# Side-chain replacements in a nanobody against a bacterial disulfide reductase

The target, a bacterial disulfide reductase (possibly one domain of it): MTRPVRILYCHCAYARVVPEKVKEEVLQKLSESGVAFDAVADLCEMSARRDPALQRIAEAGAVKIAACYPRAVRWLFSAGQAPLQEGVEVLNMRVESADSVVNSLLGEGSPQEVKS

The starting nanobody, numbered sequentially along its chain: QVQLVETGGGLVQPGGSLRLSCAASGFTFSESDMGWARQVPGKGLEWVSYIGPEGGTLYQDSVKGRFTISRDNAKSTVYLQMNSLKPEDTAVYYCATLLYYGDDYYSELSWGQGTQVTVSS

Co-folded model of the target and the binder:
């Protein structure tokens, strides 16, 4: 049984272009939110390996992605032969606060929090 | 009418350096996403590096620290400086840009013809 990917968090473990404090706070707040999300270690490495998970994510449609440069994220999916659909929103953890990113991820169209 | 022309490939010994250039035309270069990918013999195409219009860069982990992507908007040219080359870097290198249609409704990569890099003793 497969649920659609709605929220994707990229840890940027190898590229290391996202401020450490911001990404750790985003991950912590998402984990505490009670909302389902998916996490990957590094979209850059997935793109380089042509990881088939990129296609599954791209096929989900209106996914929200917390990562680095929004334009670079679209590049990585296209380079992995899995171009993102127009409804995909990329939140830039390099320039936004963790609160701003989390509010956008959990906002319109996201499941409501059902526990603390 | 997007055109991307790669130059600078060649034969080099392990540990050597090469500088690739990609001359671009047919779009607003200063606002473009540019990058490099490579076709390694016997493997599929893999991206190598990315540079955005504001100068943000990303590198595949296997080349990080050895390769440097840069751009010169006045010349509509993107570069890849490749240092400490290894036999595993042998590939056809392609320059690419990401094309957007209107409000980012649709995006796809446009590629050049490629330039061969061979790293061999």
């Amino acid at each position: 049984m497969t649920r659609p990917v709605r929220i994707l968090y990229c840890h940027c473990a190898y590229a290391r272009v996202v401020p450490e404090k911001v990404k750790e706070e985003v991950l912590q707040k998402l984990s505490e939110s009670g909302v389902a999300f998916d996490a990957v270690a590094d979209l850059c490495e997935m793109s380089a390996r042509r990881d088939p998970a990129l296609q599954r994510i791209a096929e989900a449609g209106a996914v929200k992605i917390a990562a680095c440069y929004p334009r670079a994220v679209r590049w990585l999916f296209s380079a992995g032969q899995a171009p993102l659909q127009e409804g995909v929103e990329v939140l830039n953890m390099r320039v936004e606060s963790a609160d701003s990113v989390v509010n956008s991820l959990l906002g319109e169209g996201s499941p409501q929090e059902v526990k603390s | 009418q997007v055109q991307l022309v790669e130059t600078g490939g060649g034969l080099v010994q392990p540990g050597g350096s090469l500088r690739l250039s990609c001359a671009a035309s047919g779009f607003t270069f200063s606002e473009s996403d540019m990058g490099w990918a490579r076709q390694v013999p016997g493997k599929g195409l893999e991206w190598v590096s990315y540079i955005g219009p504001e100068g943000g860069t990303l590198y595949q982990d296997s080349v990080k620290g050895r390769f440097t992507i840069s751009r010169d908007n006045a010349k509509s040219t993107v570069y890849l400086q490749m240092n400490s080359l290894k036999p595993e870097d042998t590939a056809v290198y392609y320059c690419a840009t990401l094309l957007y249609y209107g409000d980012d409704y649709y995006s796809e990569l446009s590629w050049g013809q490629g330039t061969q890099v061979t790293v061999s003793s």

All structures and binding changes described here are computed predictions, not measurements.

## T57M+S107G

This mutant is expected to help relative to the starting nanobody, and it becomes the incumbent. In CDR2, Met57 only grazes the target's Val17 and Tyr69, as threonine did, although neighboring Leu58 gains contact with the target's Leu76. In CDR3, Ser107 brushed the target's Ser78 and Pro83, whereas Gly107 makes a backbone hydrogen bond to Ser78. Glycine may let the loop settle closer, but neither replacement can be credited separately.

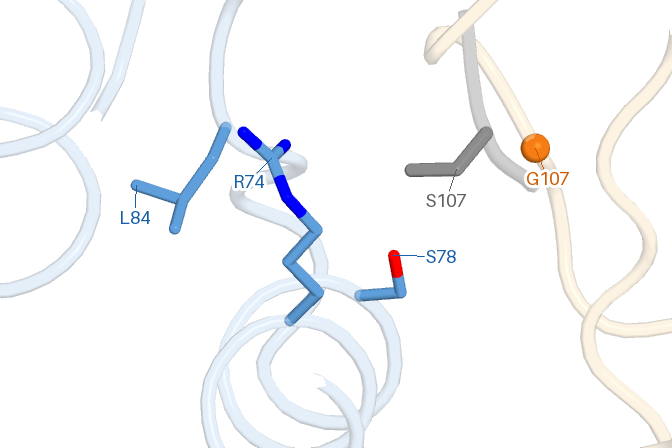
S107G, with the old side chain in gray, the new residue in orange and the target's Arg74, Ser78 and Leu84 in blue. In every panel, a dashed line is a polar contact in that particular model; some don't hold up in repeat predictions, and the text doesn't count them.

## D104G

D104G is also expected to help, and the incumbent takes it on. Asp104 in CDR3 had no lasting contact with the target, and Gly104 only skims the target's Glu86, so the contacts explain little. Removing a negative charge near that glutamate may ease repulsion, or the loop may benefit from glycine's flexibility.

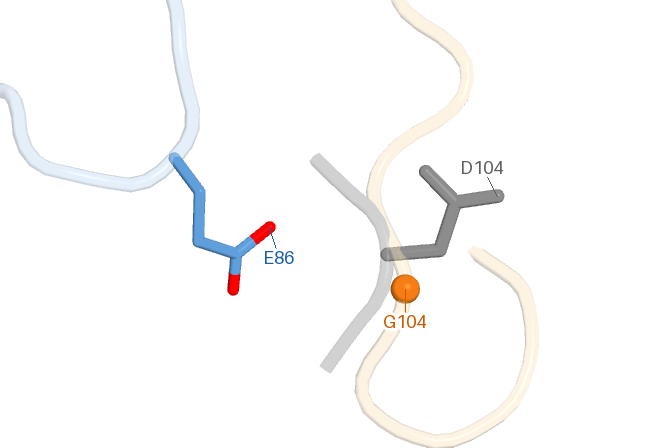
D104G beside the target's Glu86.

## L98Y+L109E

Together, these CDR3 replacements are expected to hurt badly and are discarded. Leu98 lay against the target's Arg74 and Trp75, but tyrosine keeps only Trp75. Leu109 covered the target's Trp75, Ser78 and Ala79, whereas glutamate merely brushes Ser78. The binder's Gly107 loses its hydrogen bond too. A charge probably suits this largely nonpolar patch poorly, though either replacement could be responsible.

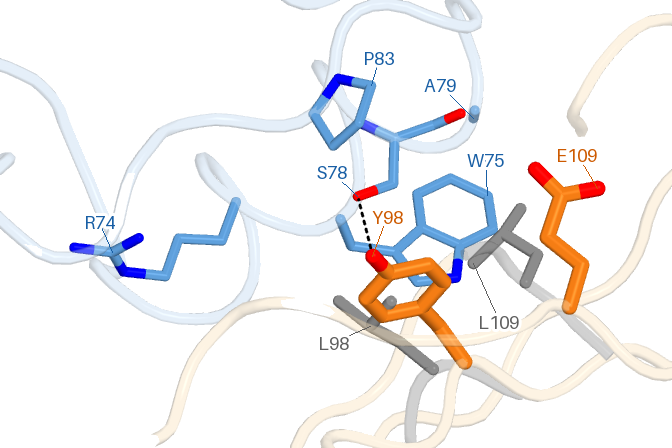
L98Y+L109E with the target's Arg74, Trp75, Ser78, Ala79 and Pro83.

## L109F

Little change is expected from L109F, so the incumbent keeps leucine. Phenylalanine covers the same target residues, Trp75, Ser78 and Ala79, suggesting room for a larger hydrophobic group. The binder's Trp47 loses contact with Trp75 and Gly107 loses its hydrogen bond to Ser78, at no evident net cost.

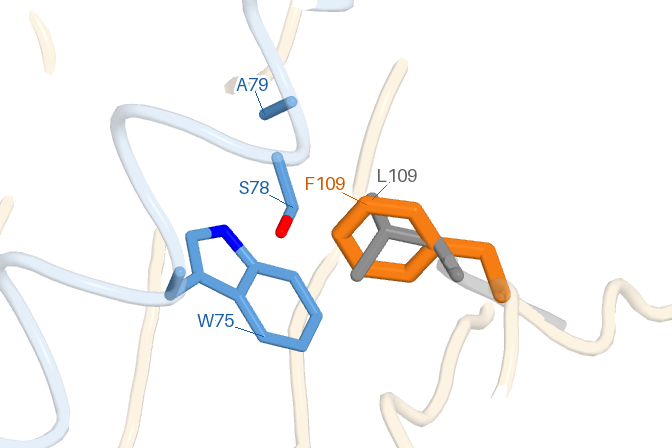
L109F against the target's Trp75, Ser78 and Ala79.

## L58F

This mutant is expected to hurt severely and is dropped. In the incumbent, Leu58 of CDR2 nestles among the target's Val17, Cys44, Cys68, Tyr69, Ala72 and Leu76. With phenylalanine, the nanobody cannot be placed reliably on the target, so its new contacts are unknown. The pocket is hydrophobic, but probably too tight for a rigid ring.

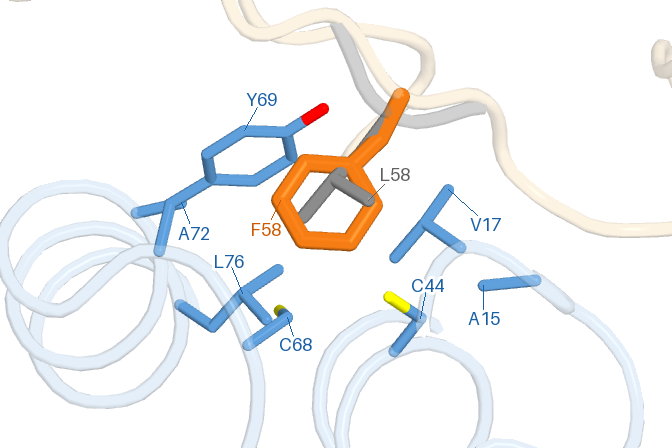
L58F laid onto the earlier design's pose, among target residues including Val17, Cys44, Tyr69 and Leu76.

## L98V

L98V is expected to hurt a great deal, and Leu98 stays. Valine still meets the target's Trp75 but no longer reaches Arg74, the same contact that tyrosine lost. Since both a smaller and a larger residue give it up, leucine's particular length and shape seem to matter in spanning these two helix residues.

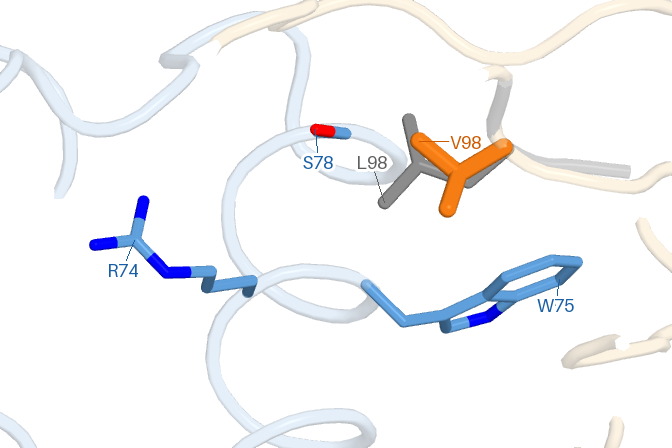
L98V near the target's Arg74, Trp75 and Ser78.

## D33N+G107N

The pair is expected to hurt heavily and is not kept. Asp33 in CDR1 rested against the target's Arg71 and formed a salt bridge with it, while Gly107 hydrogen-bonded to the target's Ser78. The mutant yields no trustworthy binding arrangement. Neutral Asn33 cannot pair charges with arginine, and Asn107 may crowd the loop, but these effects cannot be separated.

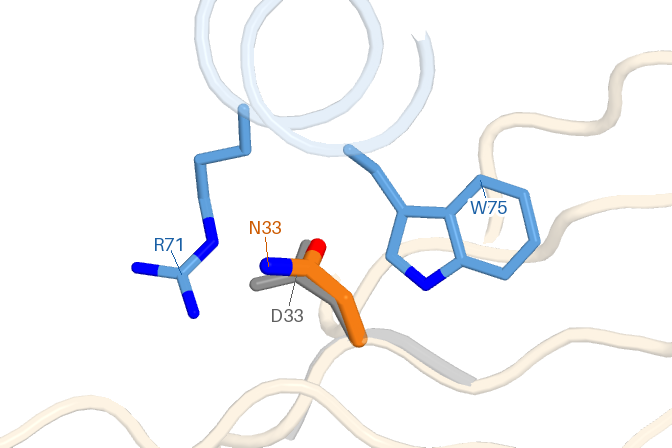
D33N laid onto the earlier design's pose, with the target's Arg71 and Trp75.

## G56L

Leucine at this CDR2 position is expected to hurt substantially, leaving the incumbent in place. Gly56 hardly met the target's Tyr69, whereas Leu56 presses against Val17, Tyr69 and Arg94. However, the binder's Leu58 loses the target's Cys68 and Tyr69, and its Asp61 loses packing with the target's Tyr14. The added bulk appears to displace better contacts than it makes, and the turn may also need glycine's backbone freedom.

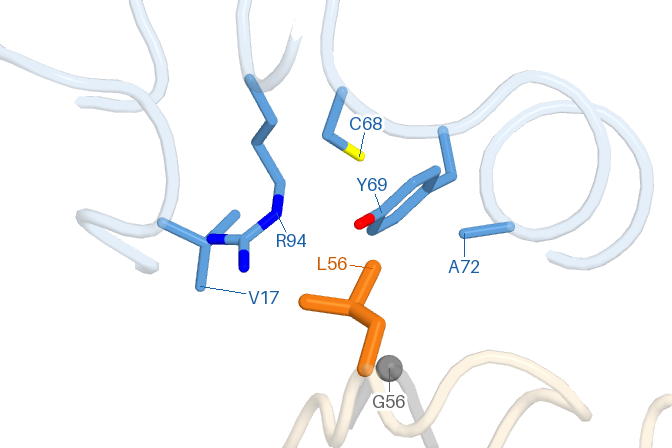
G56L among the target's Val17, Cys68, Tyr69, Ala72 and Arg94.

## L58W+D103R

This mutant is expected to hurt sharply and is set aside. It removes Leu58 from its pocket and replaces Asp103, which lightly touched the target's Glu86 from CDR3. Arginine might in principle attract that glutamate, but the modelled complex is too uncertain to show it. Since phenylalanine alone was so costly at position 58, the still larger tryptophan is the likelier cause.

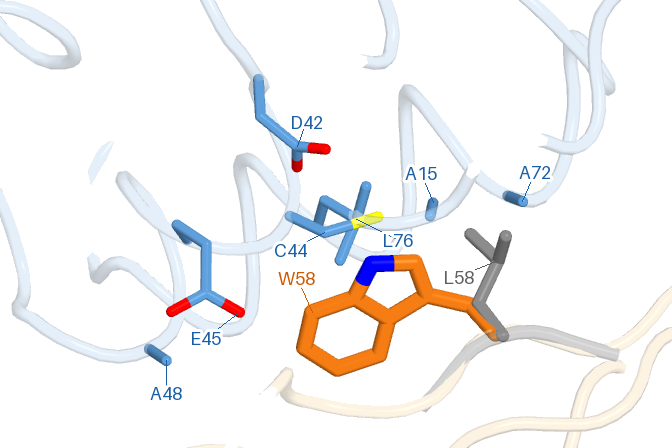
L58W laid onto the earlier design's pose, near target residues including Cys44, Glu45, Ala72 and Leu76.

## Y50H+Y105E

These replacements are expected to hurt greatly, and both tyrosines are retained. Tyr50 in CDR2 sat against the target's Ala72 and Trp75, while Tyr105 in CDR3 skimmed the target's Arg74, Ser78, Pro83, Leu84 and Glu86. No dependable placement emerges for the mutant. Histidine offers less nonpolar surface, and glutamate could repel Glu86, so either or both may contribute.

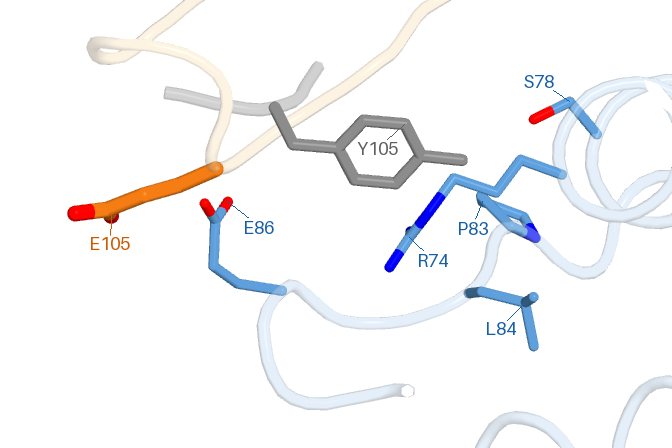
Y105E laid onto the earlier design's pose, with the target's Arg74, Ser78, Pro83, Leu84 and Glu86.

## G35K

G35K is expected to hurt considerably and goes no further. Gly35, at the end of CDR1, lies just within reach of the target's Trp75, and with lysine the binding arrangement becomes uncertain. Glycine probably leaves space for the tryptophan ring, which a long, charged side chain would invade.

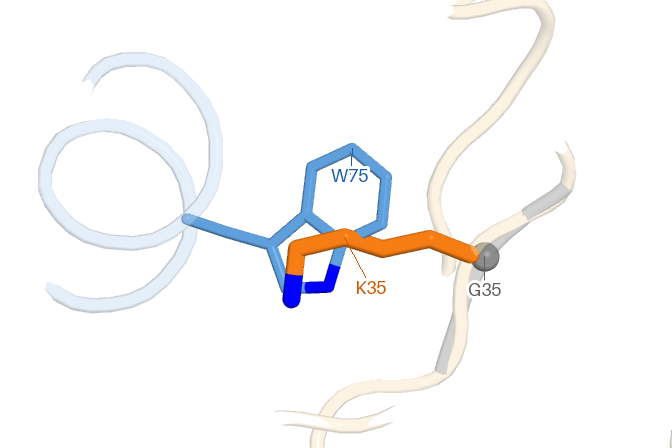
G35K laid onto the earlier design's pose, beside the target's Trp75.

## L109I

Isoleucine is expected to make no real difference, and the incumbent stands. It keeps the target's Ser78 and Ala79 but lets go of Trp75, while the binder's Gly107 again loses its hydrogen bond. As with phenylalanine, hydrophobic character seems to matter more here than exact shape, and that hydrogen bond looks dispensable.

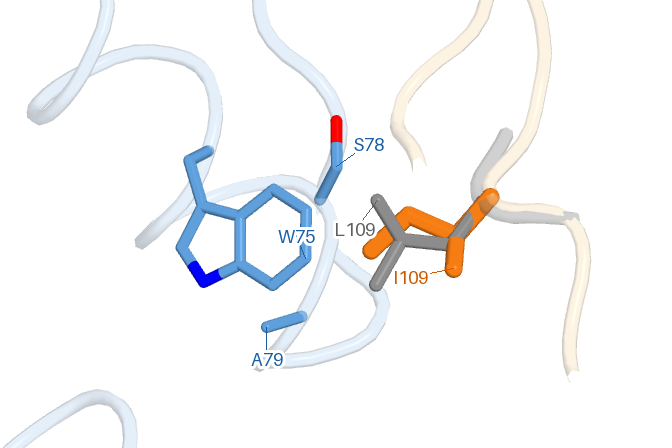
L109I with the target's Trp75, Ser78 and Ala79.

## M34W+G107L

This combination is expected to hurt markedly and is rejected. In CDR1, Trp34 is as marginal to the target's Trp75 as methionine was. Leu107 trades glycine's hydrogen bond for packing with the target's Trp75, Ser78 and Ala79. Meanwhile, the binder's Trp47 loses Trp75, and its Asp61 loses both packing and a backbone hydrogen bond with the target's Glu45. Leucine may shift the nanobody, or tryptophan may strain its core, into which position 34 usually points.

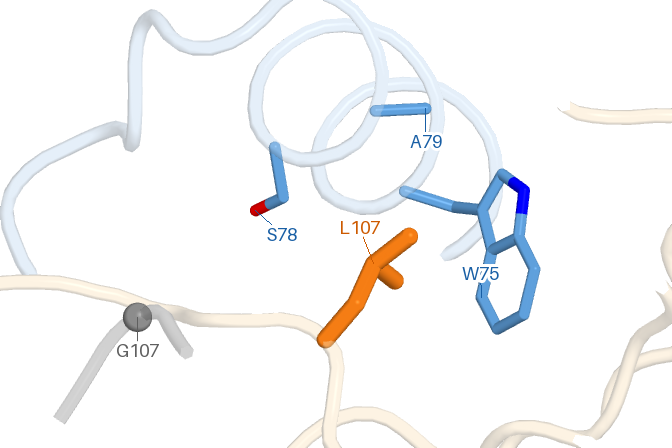
G107L with the old binder laid onto the new pose, near the target's Trp75, Ser78 and Ala79.

## E54D+M57A

Shortening these two CDR2 residues is expected to hurt, so neither replacement is kept. Position 54 makes no persistent target contact in either form, and Ala57 grazes the target's Val17 and Tyr69 as methionine did. The binder's Leu58 loses the target's Leu76, a contact that appeared in the mutant introducing Met57. Methionine may help position the loop, but the contacts do not clearly explain the outcome.

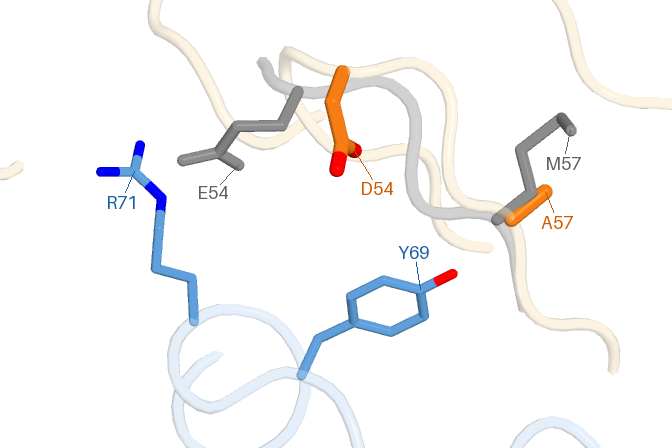
E54D+M57A near the target's Tyr69 and Arg71.

## P53Y

P53Y is expected to help, making this mutant the incumbent. Like proline, Tyr53 in CDR2 lies against the target's Arg71, but its aromatic ring may make a better partner for arginine's flat, positively charged tip. The binder's Asp33 gains a backbone hydrogen bond to the target's Trp75. Leu58 loses the target's Leu76 here too, so that contact appears not to be essential.

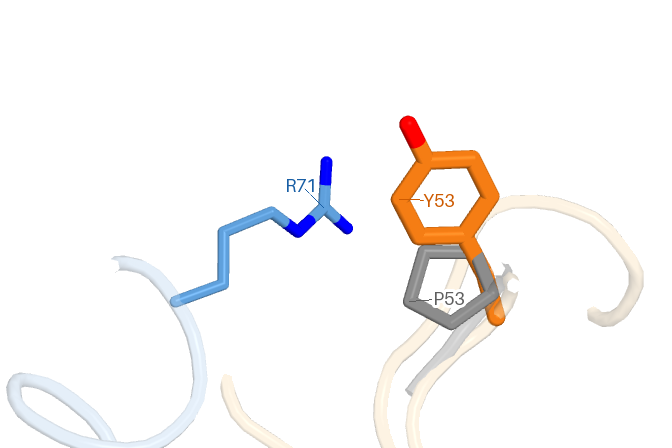
P53Y beside the target's Arg71.

## L109N

Asparagine at position 109 is expected to hurt badly, and leucine remains. Where Leu109 covered the target's Trp75, Ser78 and Ala79, Asn109 only brushes the first two, and the binder's Asp33 loses its hydrogen bond to Trp75. Asparagine is close to leucine in size, so polarity is the probable cause. This fits the tolerance of phenylalanine and isoleucine, and the loss with the glutamate-bearing mutant.

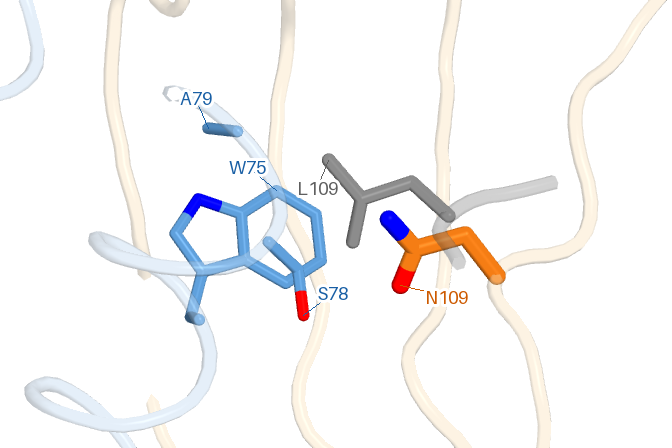
L109N with the target's Trp75, Ser78 and Ala79.

## The resulting nanobody

The best design carries P53Y+T57M+D104G+S107G. It is expected to bind far better than the starting nanobody, and its interface is predicted with confidence.

Its sequence: QVQLVETGGGLVQPGGSLRLSCAASGFTFSESDMGWARQVPGKGLEWVSYIGYEGGMLYQDSVKGRFTISRDNAKSTVYLQMNSLKPEDTAVYYCATLLYYGDGYYGELSWGQGTQVTVSS

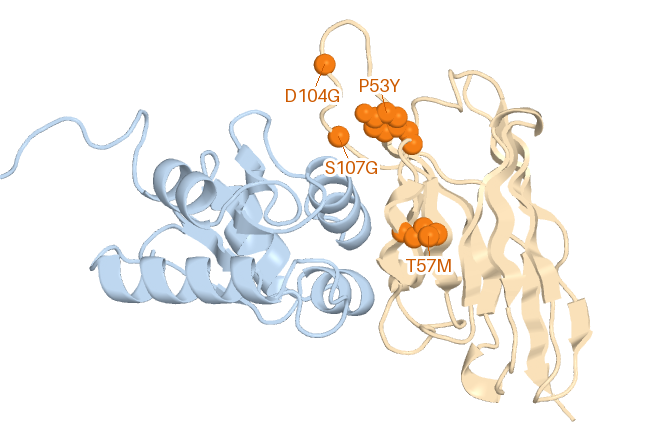
The whole final complex, with the target in pale blue, the binder in pale orange and side chains that differ from the start as orange spheres.

## What this target wants from a binder

The predictions favor a close hydrophobic fit around the target's Trp75, supplied by the binder's Trp47, Tyr50, Ala96, Leu98 and Leu109, with glycine leaving room at position 35. Position 98 does best with leucine, which also reaches the target's Arg74. Position 109 accepts leucine, isoleucine or phenylalanine.

At the target's Arg71, the favored design combines a salt bridge from the binder's Asp33, aromatic contacts from Tyr53 and Tyr100, and a backbone hydrogen bond from Glu31. The pocket lined by the target's Val17, Cys44 and Tyr69 prefers leucine to an aromatic ring at binder position 58. The binder's framework residues Asp61 and Lys64 add hydrogen bonds to the target's Glu45 and Tyr14, respectively, though neither was varied.

In CDR3, the predictions favor glycine over aspartate at 104. Gly107 and Met57 are supported only as a pair. The replacements to avoid are those that add bulk at binder positions 35, 56 or 58, shorten Leu98, or make position 109 polar, even when they promise new contacts.